# Side-chain edits in a minibinder against a YncE-like beta-propeller

An exposed beta strand poses a double chemical problem: its backbone needs hydrogen-bond partners, while the nonpolar side chains around it need a close-fitting cover. This site, on a YncE-like beta-propeller domain-containing protein from Weeksellaceae, presented such a strand with acidic residues nearby.

Target sequence: MDGKSMSVITIADGKVTDIPLGGIAPQVAVTRDDKFVFVSLYDTKEVIQYDLKNGQIIRIPLPGTAQGPIQLYATPDSKLLYVADQGELLGRPVSNEVYVIDIPNAKVISTIKVGKKAHGVVVSNDGKSVFVTNTIDNTVSVIDVASQKVIHTIPVGKGPNGISYWFETGGMP

Starting minibinder, 67 residues: MDDEEAVRRLIERFREEGYNVNLEPASPETAKKALELFRKVRDKKHGPVVFRDPKKGSAVGKINKDI

The two are predicted to dock like this:
Amino acid sequence: MDGKSMSVITIADGKVTDIPLGGIAPQVAVTRDDKFVFVSLYDTKEVIQYDLKNGQIIRIPLPGTAQGPIQLYATPDSKLLYVADQGELLGRPVSNEVYVIDIPNAKVISTIKVGKKAHGVVVSNDGKSVFVTNTIDNTVSVIDVASQKVIHTIPVGKGPNGISYWFETGGMP
Amino acid sequence: MDDEEAVRRLIERFREEGYNVNLEPASPETAKKALELFRKVRDKKHGPVVFRDPKKGSAVGKINKDI
């Protein structure tokens, strides 16, 4: 069961709720409206939606091209979820895709081609831009939320400050 | 030691151990409670950990190991 469940801990009293997910769960995202937790399942190639109010689970299958979903991030308005497909682990090919999930309908609505071995995903605070790190290409893809297309690909340096900086700031300062 | 510095040190320590720590926008006080709770369960809980504060109507963040 270890590594295939999520634990939800209430701050006030420390109560732990263990939620079996049925897959390897490397990353989670919480919506800003506090309604949902989304969990990537790397091996099963799906995203789990967990309803924080009633505990209901929806399993959202990813497209057949998925190789290993990893980091994911919801837009500030809690309407869209961006999911990076990394691949390479479990003997799978490297991926270069990002999936867009429509949160109200719990469905994948778009597949966006990015750089090799997509990993980190962050959405700007204004909700207009998504930044995706491509760890083989050493680039950041900038996705325009309105068009759901990559509008820039930015070279970044290798090392802890280049990619880490993009994650912490959500893009260029 | 104040809460902001205590939180920063704990986050750095957990990141050195390979954890992804994201507790924004939690206040330093809330983040400190979350990290103390995580320390108590980390040996038994190997999947993602999400912290909730229902009194404030929000989920406050997550700690997990990356693969």
């Amino acid at each position: 069961m270890d590594g295939k469940s999520m634990s939800v801990i209430t701050i006030a009293d420390g109560k732990v709720t263990d939620i079996p997910l049925g897959g390897i769960a490397p990353q989670v995202a919480v919506t800003r409206d506090d309604k949902f937790v989304f969990v990537s399942l790397y091996d099963t190639k799906e995203v789990i939606q967990y309803d924080l109010k009633n505990g209901q689970i929806i399993r959202i299958p990813l497209p057949g091209t998925a190789q290993g979903p990893i980091q994911l991030y919801a837009t500030p308005d809690s309407k869209l979820l961006y999911v990076a497909d990394q691949g390479e682990l479990l003997g799978r090919p490297v991926s270069n895709e990002v999936y867009v999930i429509d949160i109200p309908n719990a469905k994948v609505i778009s597949t966006i081609k990015v750089g090799k071995k997509a990993h980190g995903v962050v959405v700007s605070n204004d909700g207009k831009s998504v930044f995706v790190t491509n760890t083989i290409d050493n680039t950041v893809s900038v996705i325009d939320v309105a068009s759901q297309k990559v509008i820039h690909t930015i070279p970044v340096g290798k090392g802890p400050n280049g990619i880490s900086y993009w994650f912490e700031t959500g893009g260029m300062p | 030691m104040d809460d902001e510095e205590a939180v920063r040190r704990l986050i750095e320590r957990f990141r050195e151990e390979g954890y992804n720590v994201n507790l924004e926008p939690a206040s330093p006080e809330t983040a400190k409670k979350a990290l103390e709770l995580f320390r108590k369960v980390r040996d038994k809980k190997h999947g993602p950990v999400v912290f909730r504060d229902p009194k404030k109507g929000s989920a406050v963040g997550k700690i997990n190991k990356d693969i």

All structures and outcomes here were computed, and only experiments could confirm them.

Initially, the binder's second strand paired with the backbone of target Ser7, Ile9 and Ile11, flanked by the binder's second helix and third strand. Each variant was made from, and compared with, the best design to that point, called the working design. Edits always refer to the binder, and target residues are marked as such.

## 1. R52F/S58R

Arg52, on the second strand, touched target Val8 and Leu52 and hydrogen-bonded to the latter's backbone. Ser58, on the third strand, touched target Asp34. The variant ranked higher and became the working design. Phe52 kept the strand pairing and lay against target Leu52, while Arg58 stayed beside target Asp34. Nonpolar packing, charge complementarity or both may have helped.

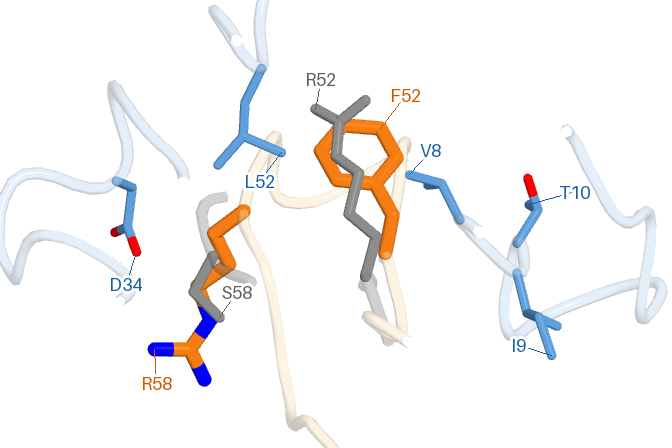
R52F/S58R near target Val8, Asp34 and Leu52, with old side chains gray, new ones orange and target residues blue. The close-ups each come from a single predicted structure, whose polar contacts are dashed; a bond that most other predictions lack is treated as absent in the text.

## 2. V49Y/I67W

Second-strand Val49 rested on target Ile9, and C-terminal Ile67 on target Pro26, Tyr42, Ile70 and Leu89. The ranking hardly moved, and neither edit was kept. Tyr49 still met target Ile9, while Trp67 traded target Tyr42 for Met1 and Ile24. The added aromatic bulk apparently offered no net benefit.

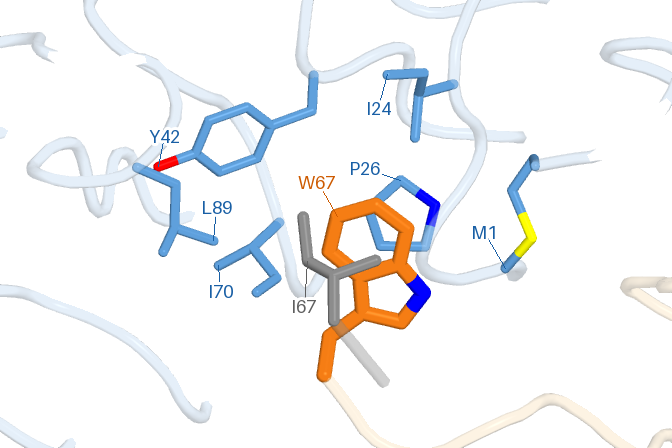
I67W among target Ile24, Pro26, Tyr42, Ile70 and Leu89.

## 3. H46P/V49I

His46, in the loop before the second strand, grazed target Gly3, and Val49 touched target Ile9. The pair was computed to be favorable and was carried forward. Pro46 met target Met1, and Ile49 stayed on target Ile9, which binder Leu37 no longer reached. Proline may have stiffened the loop, and isoleucine may have added nonpolar cover while retaining a strand-friendly branched shape.

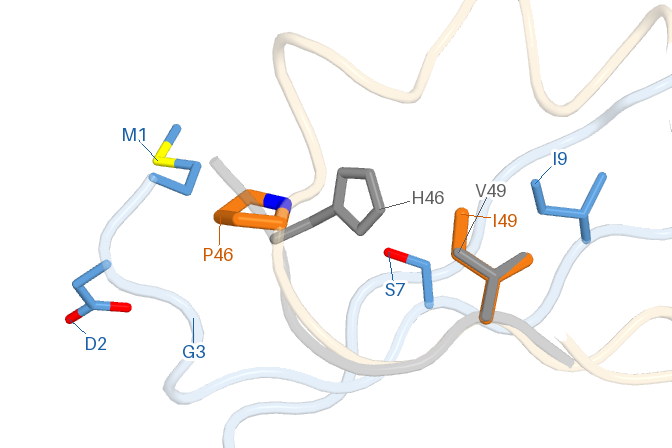
H46P/V49I beside target Met1, Gly3 and Ile9.

## 4. D66R/I67H

In the binder's tail, Asp66 hydrogen-bonded to target Gln27 and His119, while Ile67 occupied the patch around target Pro26 and Leu89. This variant ranked lower and was dropped. Arg66 only brushed target Glu168. His67 made a backbone hydrogen bond to target His119 but retained only Pro26 from that patch, so lost nonpolar packing was a plausible cause.

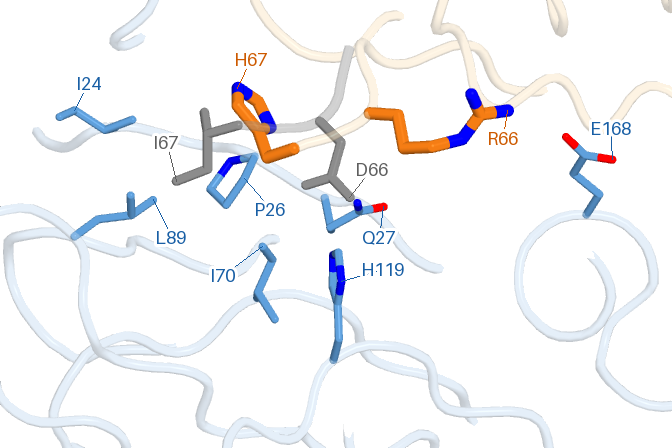
D66R/I67H with target Pro26, Gln27, Leu89, His119 and Glu168.

## 5. N22T/K62F

First-strand Asn22 touched target Met172, and third-strand Lys62 touched target Val28 and Met172. The edits were computed to be unfavorable and were discarded. Thr22 had no lasting contact, and Phe62 lay on target Val28 and Val30. Both positions had left target Met172, which may have contributed.

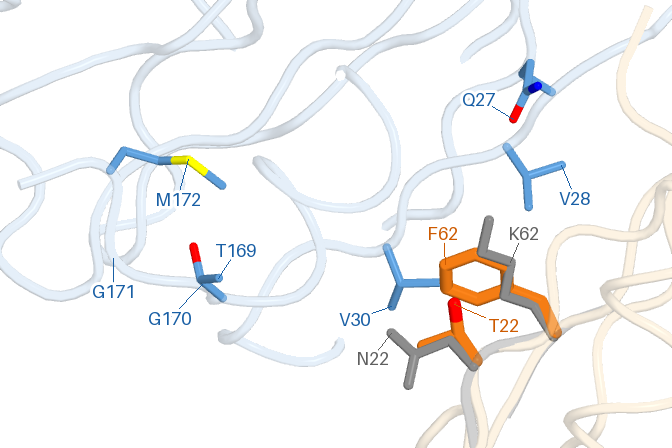
N22T/K62F near target Val28, Val30 and Met172.

## 6. A6I/A59I/N64T

Ala6, in the first helix, had no stable target contact. On the third strand, Ala59 touched target Val30, and Asn64 hydrogen-bonded to target Gln27 and the Pro26 backbone. The variant ranked higher, and all three edits entered the working design.

Ile59 reached target Val30, Val37 and Leu52, Thr64 kept the bond to target Gln27, and Ile6 remained out of contact. Binder Arg58 also gained a salt bridge to target Asp34, although some packing elsewhere was lost. Fuller occupation of a nonpolar hollow by Ile59 was a reasonable explanation, but no edit was tested alone.

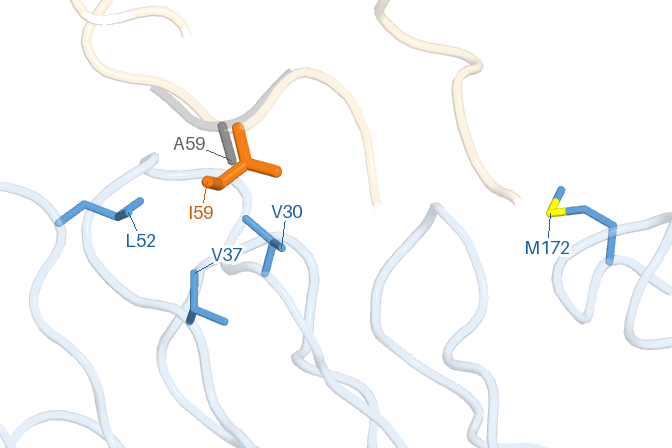
A59I among target Val30, Val37 and Leu52.

## 7. L37V/F52Q

Leu37, in the second helix, touched target Gly14, while Phe52 covered target Val8 and Leu52. The variant ranked far lower and was rejected. Val37 shifted to target Ile9. Gln52 preserved the strand pairing and the contact with target Val8 but lost target Leu52, suggesting that a polar amide was a poor substitute for the ring.

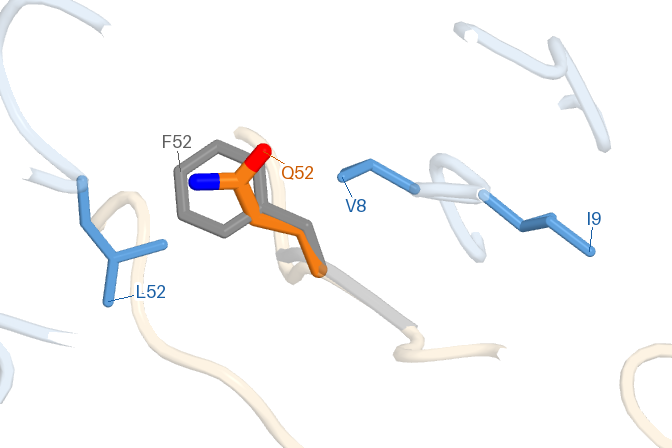
F52Q beside target Val8, Ile9 and Leu52.

## 8. F51Y/F52I

On the second strand, Phe51 lay against target Ile9 and Ile11, and Phe52 against target Val8 and Leu52. Computed to be strongly unfavorable, the pair was not kept. Tyr51 retained both partners, whereas Ile52 touched target Val8 and Thr10 without reaching target Leu52. Binder Val50 also lost packing. The shorter side chain at 52 or a hydroxyl in nonpolar surroundings at 51 could have been responsible.

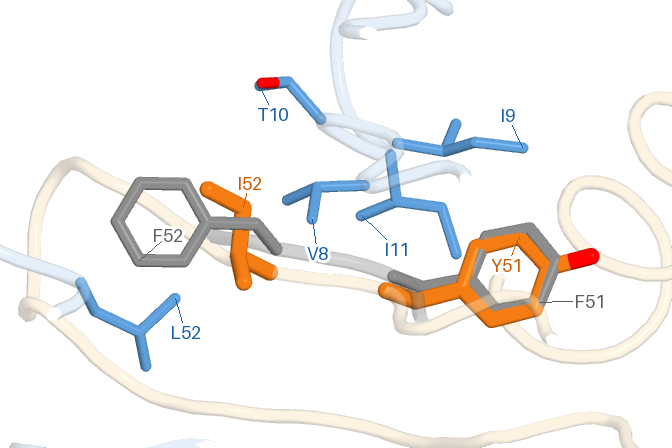
F51Y/F52I with target Val8, Ile9, Ile11 and Leu52.

## 9. F52Y/K65Y

Phe52 spanned target Val8 and Leu52, and Lys65 in the tail skimmed target Pro26. The result ranked lower, leaving the working design unchanged. Tyr52 held target Leu52 but lost Val8, Tyr65 made only glancing contacts, and binder Asp66 lost its bond to target Gln27. Either a shifted ring or a disturbed tail might have accounted for this.

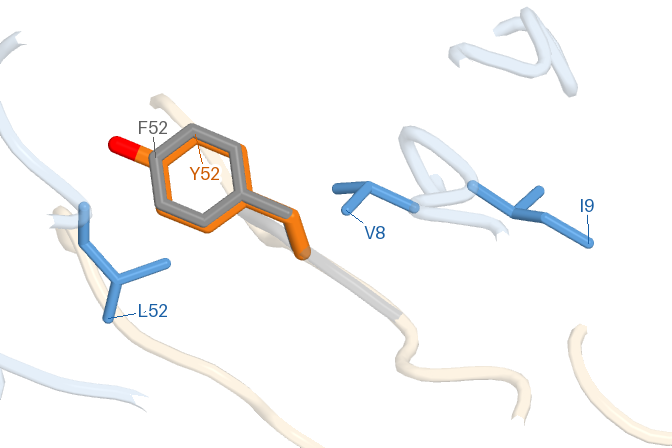
F52Y near target Val8, Ile9 and Leu52.

## 10. L37F/I49S/F51Y

Leu37 touched target Gly14, Ile49 touched target Ile9, and Phe51 covered target Ile9 and Ile11. The combination ranked much lower and was set aside. Phe37 added target Asp13 and Tyr51 kept its partners, but Ser49 scarcely reached target Ser7 and Ile9. Binder Lys33 lost its hydrogen bonds to the target backbone at Ile11 and Ala12. Thinner nonpolar cover and a disturbed helix contact were both possible causes.

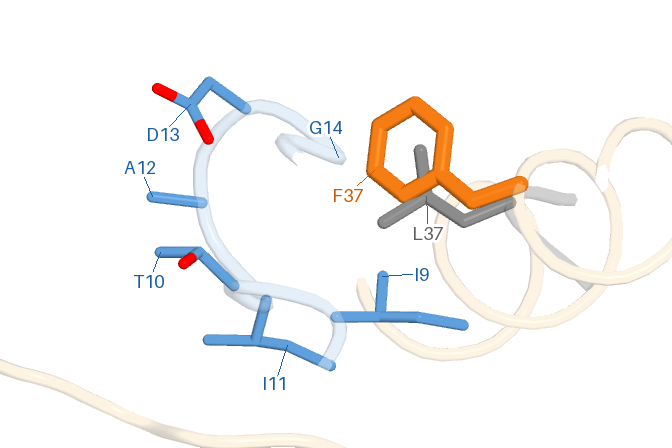
L37F beside target Ile11, Ala12, Asp13 and Gly14.

## 11. V50L/K65P

Val50, within the paired strand, touched target Met6 and Val8, while Lys65 grazed target Pro26. These edits were computed to be unfavorable and were not retained. Leu50 kept the pairing but exchanged target Met6 for Val37, and Pro65 made only marginal contacts. Binder Phe52 lost target Leu52, and binder Asp66 lost its bond to target Gln27. Leucine may have crowded its neighbors, or proline may have constrained the tail.

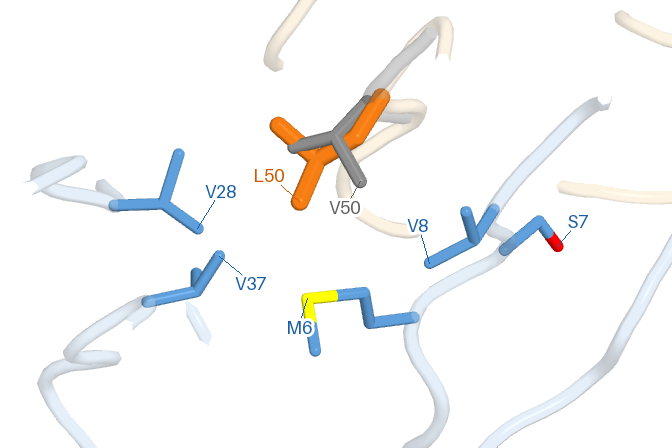
V50L among target Met6, Val8 and Val37.

## 12. G57Q/D66L

Third-strand Gly57 lay at the edge of target Asp34, and Asp66 hydrogen-bonded to target Gln27 and His119. The variant ranked about level with the working design, which stood. Gln57 still only brushed target Asp34, and Leu66 had no persistent partner. The hydrogen bonds of Asp66 therefore seemed dispensable, unless new packing elsewhere offset their loss.

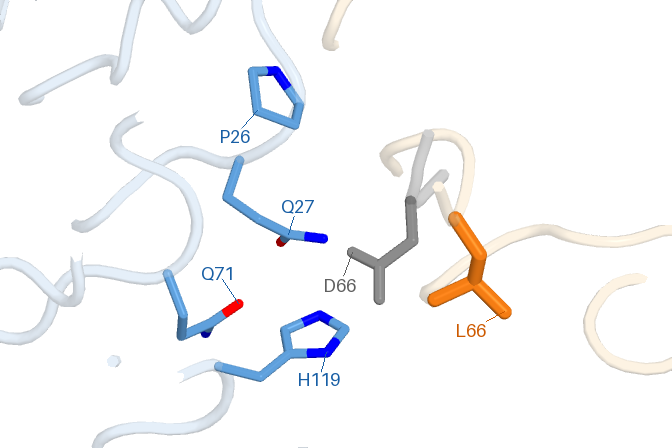
D66L near target Gln27 and His119.

## 13. K45N/P48Y

In the loop before the second strand, Lys45 formed a salt bridge with target Asp18. Pro48 nestled among target Met6, Ala25 and Val28, its backbone bonded to target Ser7. The variant ranked far lower and was discarded. It could not be placed reliably on the target, so its contacts were unknown. Tyrosine may have been too large for the proline's niche, and the charge at 45 was also gone.

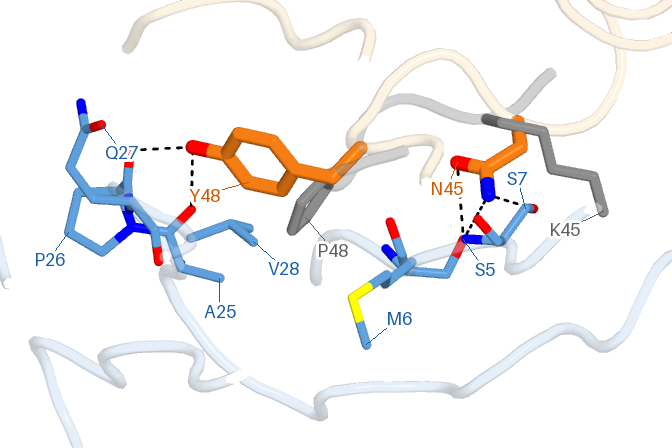
K45N/P48Y with target Met6, Ser7, Ala25 and Val28.

## 14. A34R/K45I/P48R

Ala34, in the second helix, lightly touched target Ile11, Lys45 paired with target Asp18, and Pro48 sat against target Met6, Ala25 and Val28. The set was computed to be highly unfavorable and was dropped. Again no dependable binding geometry emerged. A long, charged arginine would plausibly suit the niche poorly, but neither variant separated the loss of Pro48 from that of Lys45.

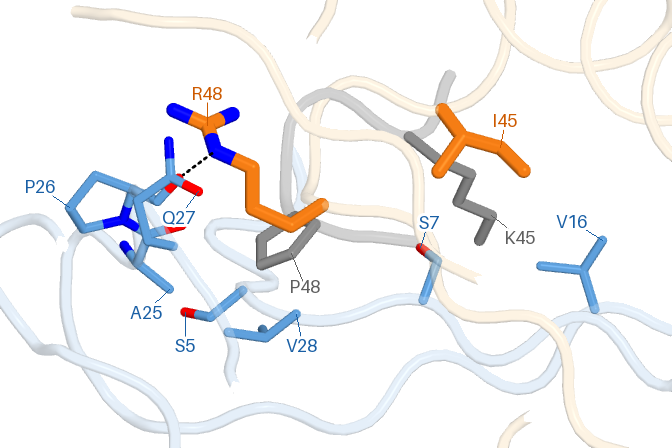
K45I/P48R near target Ser7, Ala25 and Val28.

## 15. V50L/D66R

Val50 contacted target Met6 and Val8, and Asp66 bonded to target Gln27 and His119. The computed effect was roughly neutral, and neither edit was adopted. Leu50 touched target Val8 and Val37, while Arg66 found no stable partner. Tolerance of this pair pointed toward I67H in variant 4 and K65P in variant 11 as the likelier liabilities, without proving it.

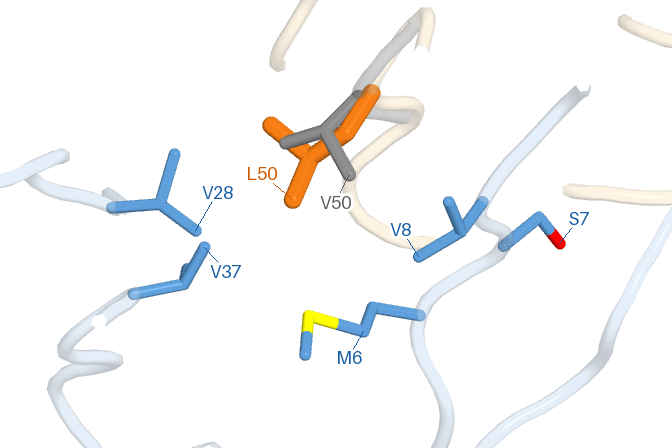
V50L beside target Met6, Val8, Val28 and Val37.

## 16. V50L/K62F

Val50 rested on target Met6 and Val8, while Lys62 touched target Val28 and hydrogen-bonded to its backbone. The ranking was essentially unchanged, so the working design stayed. Leu50 met target Met6 and Val37, and Phe62 met target Val28 and Val30. Nonpolar contact may have compensated for the lost hydrogen bond. The decline in variant 5 might thus have reflected N22T or the earlier sequence background.

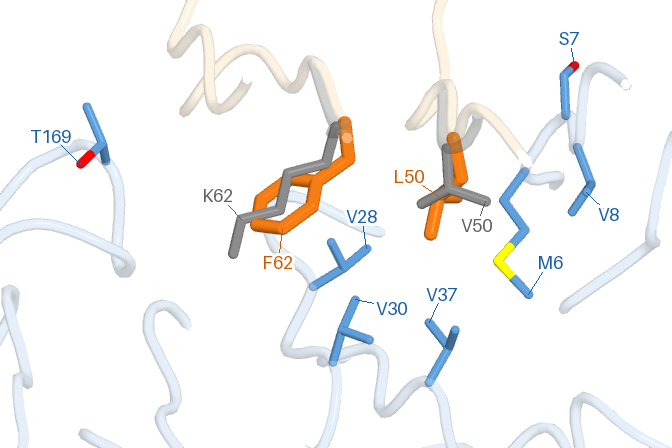
V50L/K62F among target Met6, Val28, Val30 and Val37.

## 17. F52L/R58M

Phe52 covered target Val8 and Leu52, and Arg58 formed a salt bridge with target Asp34. This pair ranked much lower and was rejected. The new leucine retained the strand pairing and target Val8 but missed target Leu52, while Met58 only skimmed target Asp34. Reduced packing and the missing charge pair may both have mattered.

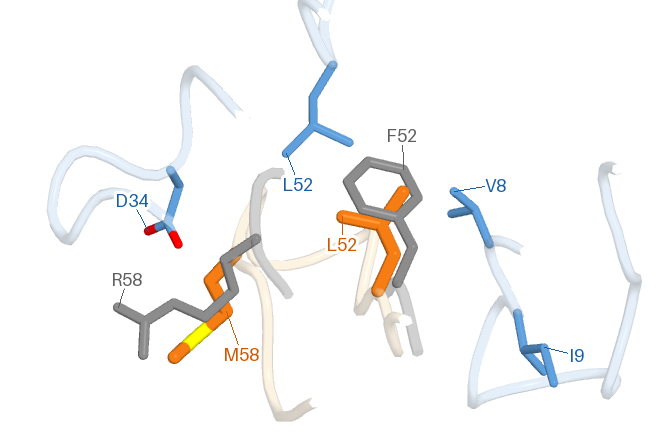
F52L/R58M with target Val8, Asp34 and Leu52.

## 18. F51Y/F52L/I59F

Phe51 touched target Ile9 and Ile11, Phe52 touched target Val8 and Leu52, and Ile59 touched target Val30, Val37 and Leu52. The edits were computed to be strongly unfavorable, and none was kept. Positions 51 and 52 retained their partners, but Phe59 held only target Val30, and binder Lys45 lost its salt bridge. The ring at 59 may have fitted poorly, and unchanged partners at 51 and 52 did not guarantee an equally good fit.

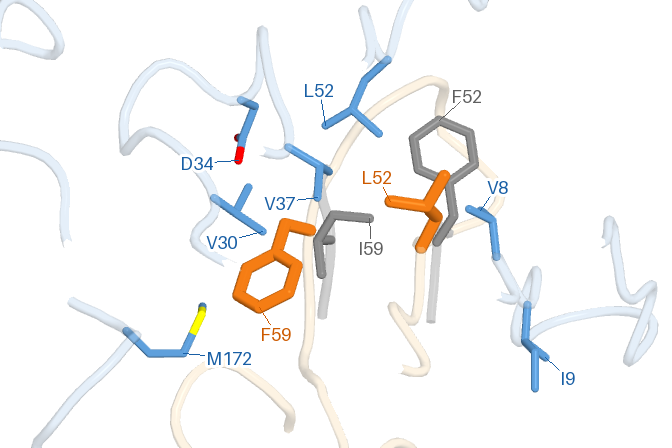
F52L/I59F near target Val8, Val30, Val37 and Leu52.

## 19. K45M/F52V

Lys45 paired with target Asp18, and Phe52 bridged target Val8 and Leu52. The variant ranked lower and was not carried forward. Met45 made no lasting contact, and Val52 touched target Val8 and Thr10 but fell short of target Leu52. Binder Arg58 also lost its salt bridge, so both packing and electrostatics probably suffered.

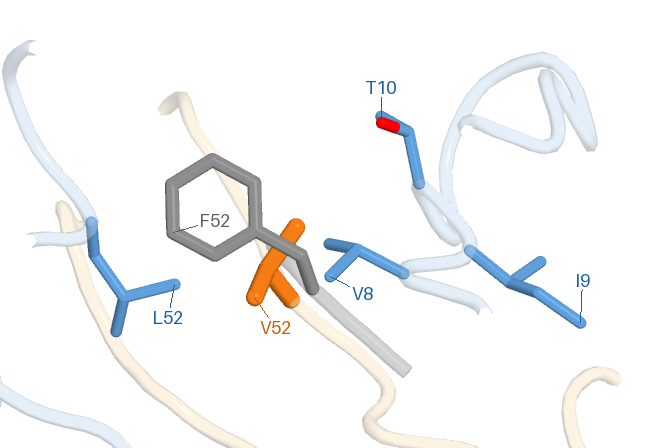
F52V beside target Val8, Thr10 and Leu52.

## The final design and what the predictions favored

Variant 6 was the best design overall, carrying A6I/H46P/V49I/R52F/S58R/A59I/N64T. It ranked far higher than the starting design, and its interface was predicted with confidence.

Final sequence: MDDEEIVRRLIERFREEGYNVNLEPASPETAKKALELFRKVRDKKPGPIVFFDPKKGRIVGKITKDI

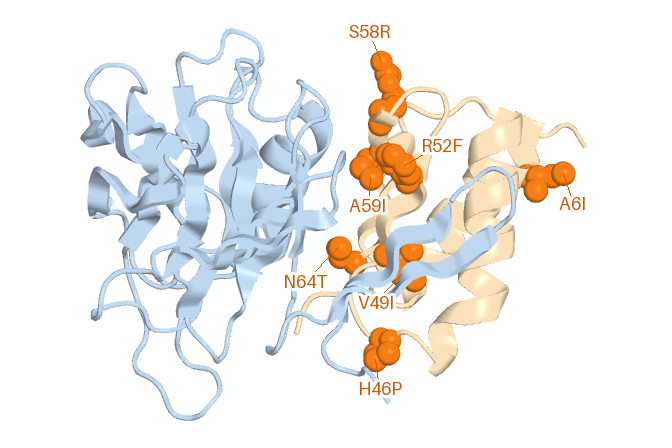
The whole final complex, with the target pale blue, the binder pale orange and side chains that differ from the start as orange spheres.

The predictions favored a binder strand paired with target Ser7, Ile9 and Ile11 and lined with nonpolar side chains: Pro48 in a compact niche, Ile49 and Phe51 over target Ile9, Val50 against target Met6 and Val8, and Phe52 across target Val8 and Leu52. Beside this strand, they favored aliphatic Ile59 among target Val30, Val37 and Leu52, with positive charges at 45 and 58 facing target Asp18 and Asp34. Pro46 and Thr64 belonged to favorable combinations, as did Ile6, which had no evident interface role.

Every variant that replaced Phe52 ranked lower, as did every one containing Tyr51, although each carried other edits. The predictions also argued against bulky residues at 48 combined with loss of Lys45, and more tentatively against serine at 49 or phenylalanine at 59. There was more latitude at 66 and, in some combinations, for leucine at 50 or phenylalanine at 62. At 67, a sizeable nonpolar side chain appeared to suit the patch around target Pro26 and Leu89 better than histidine.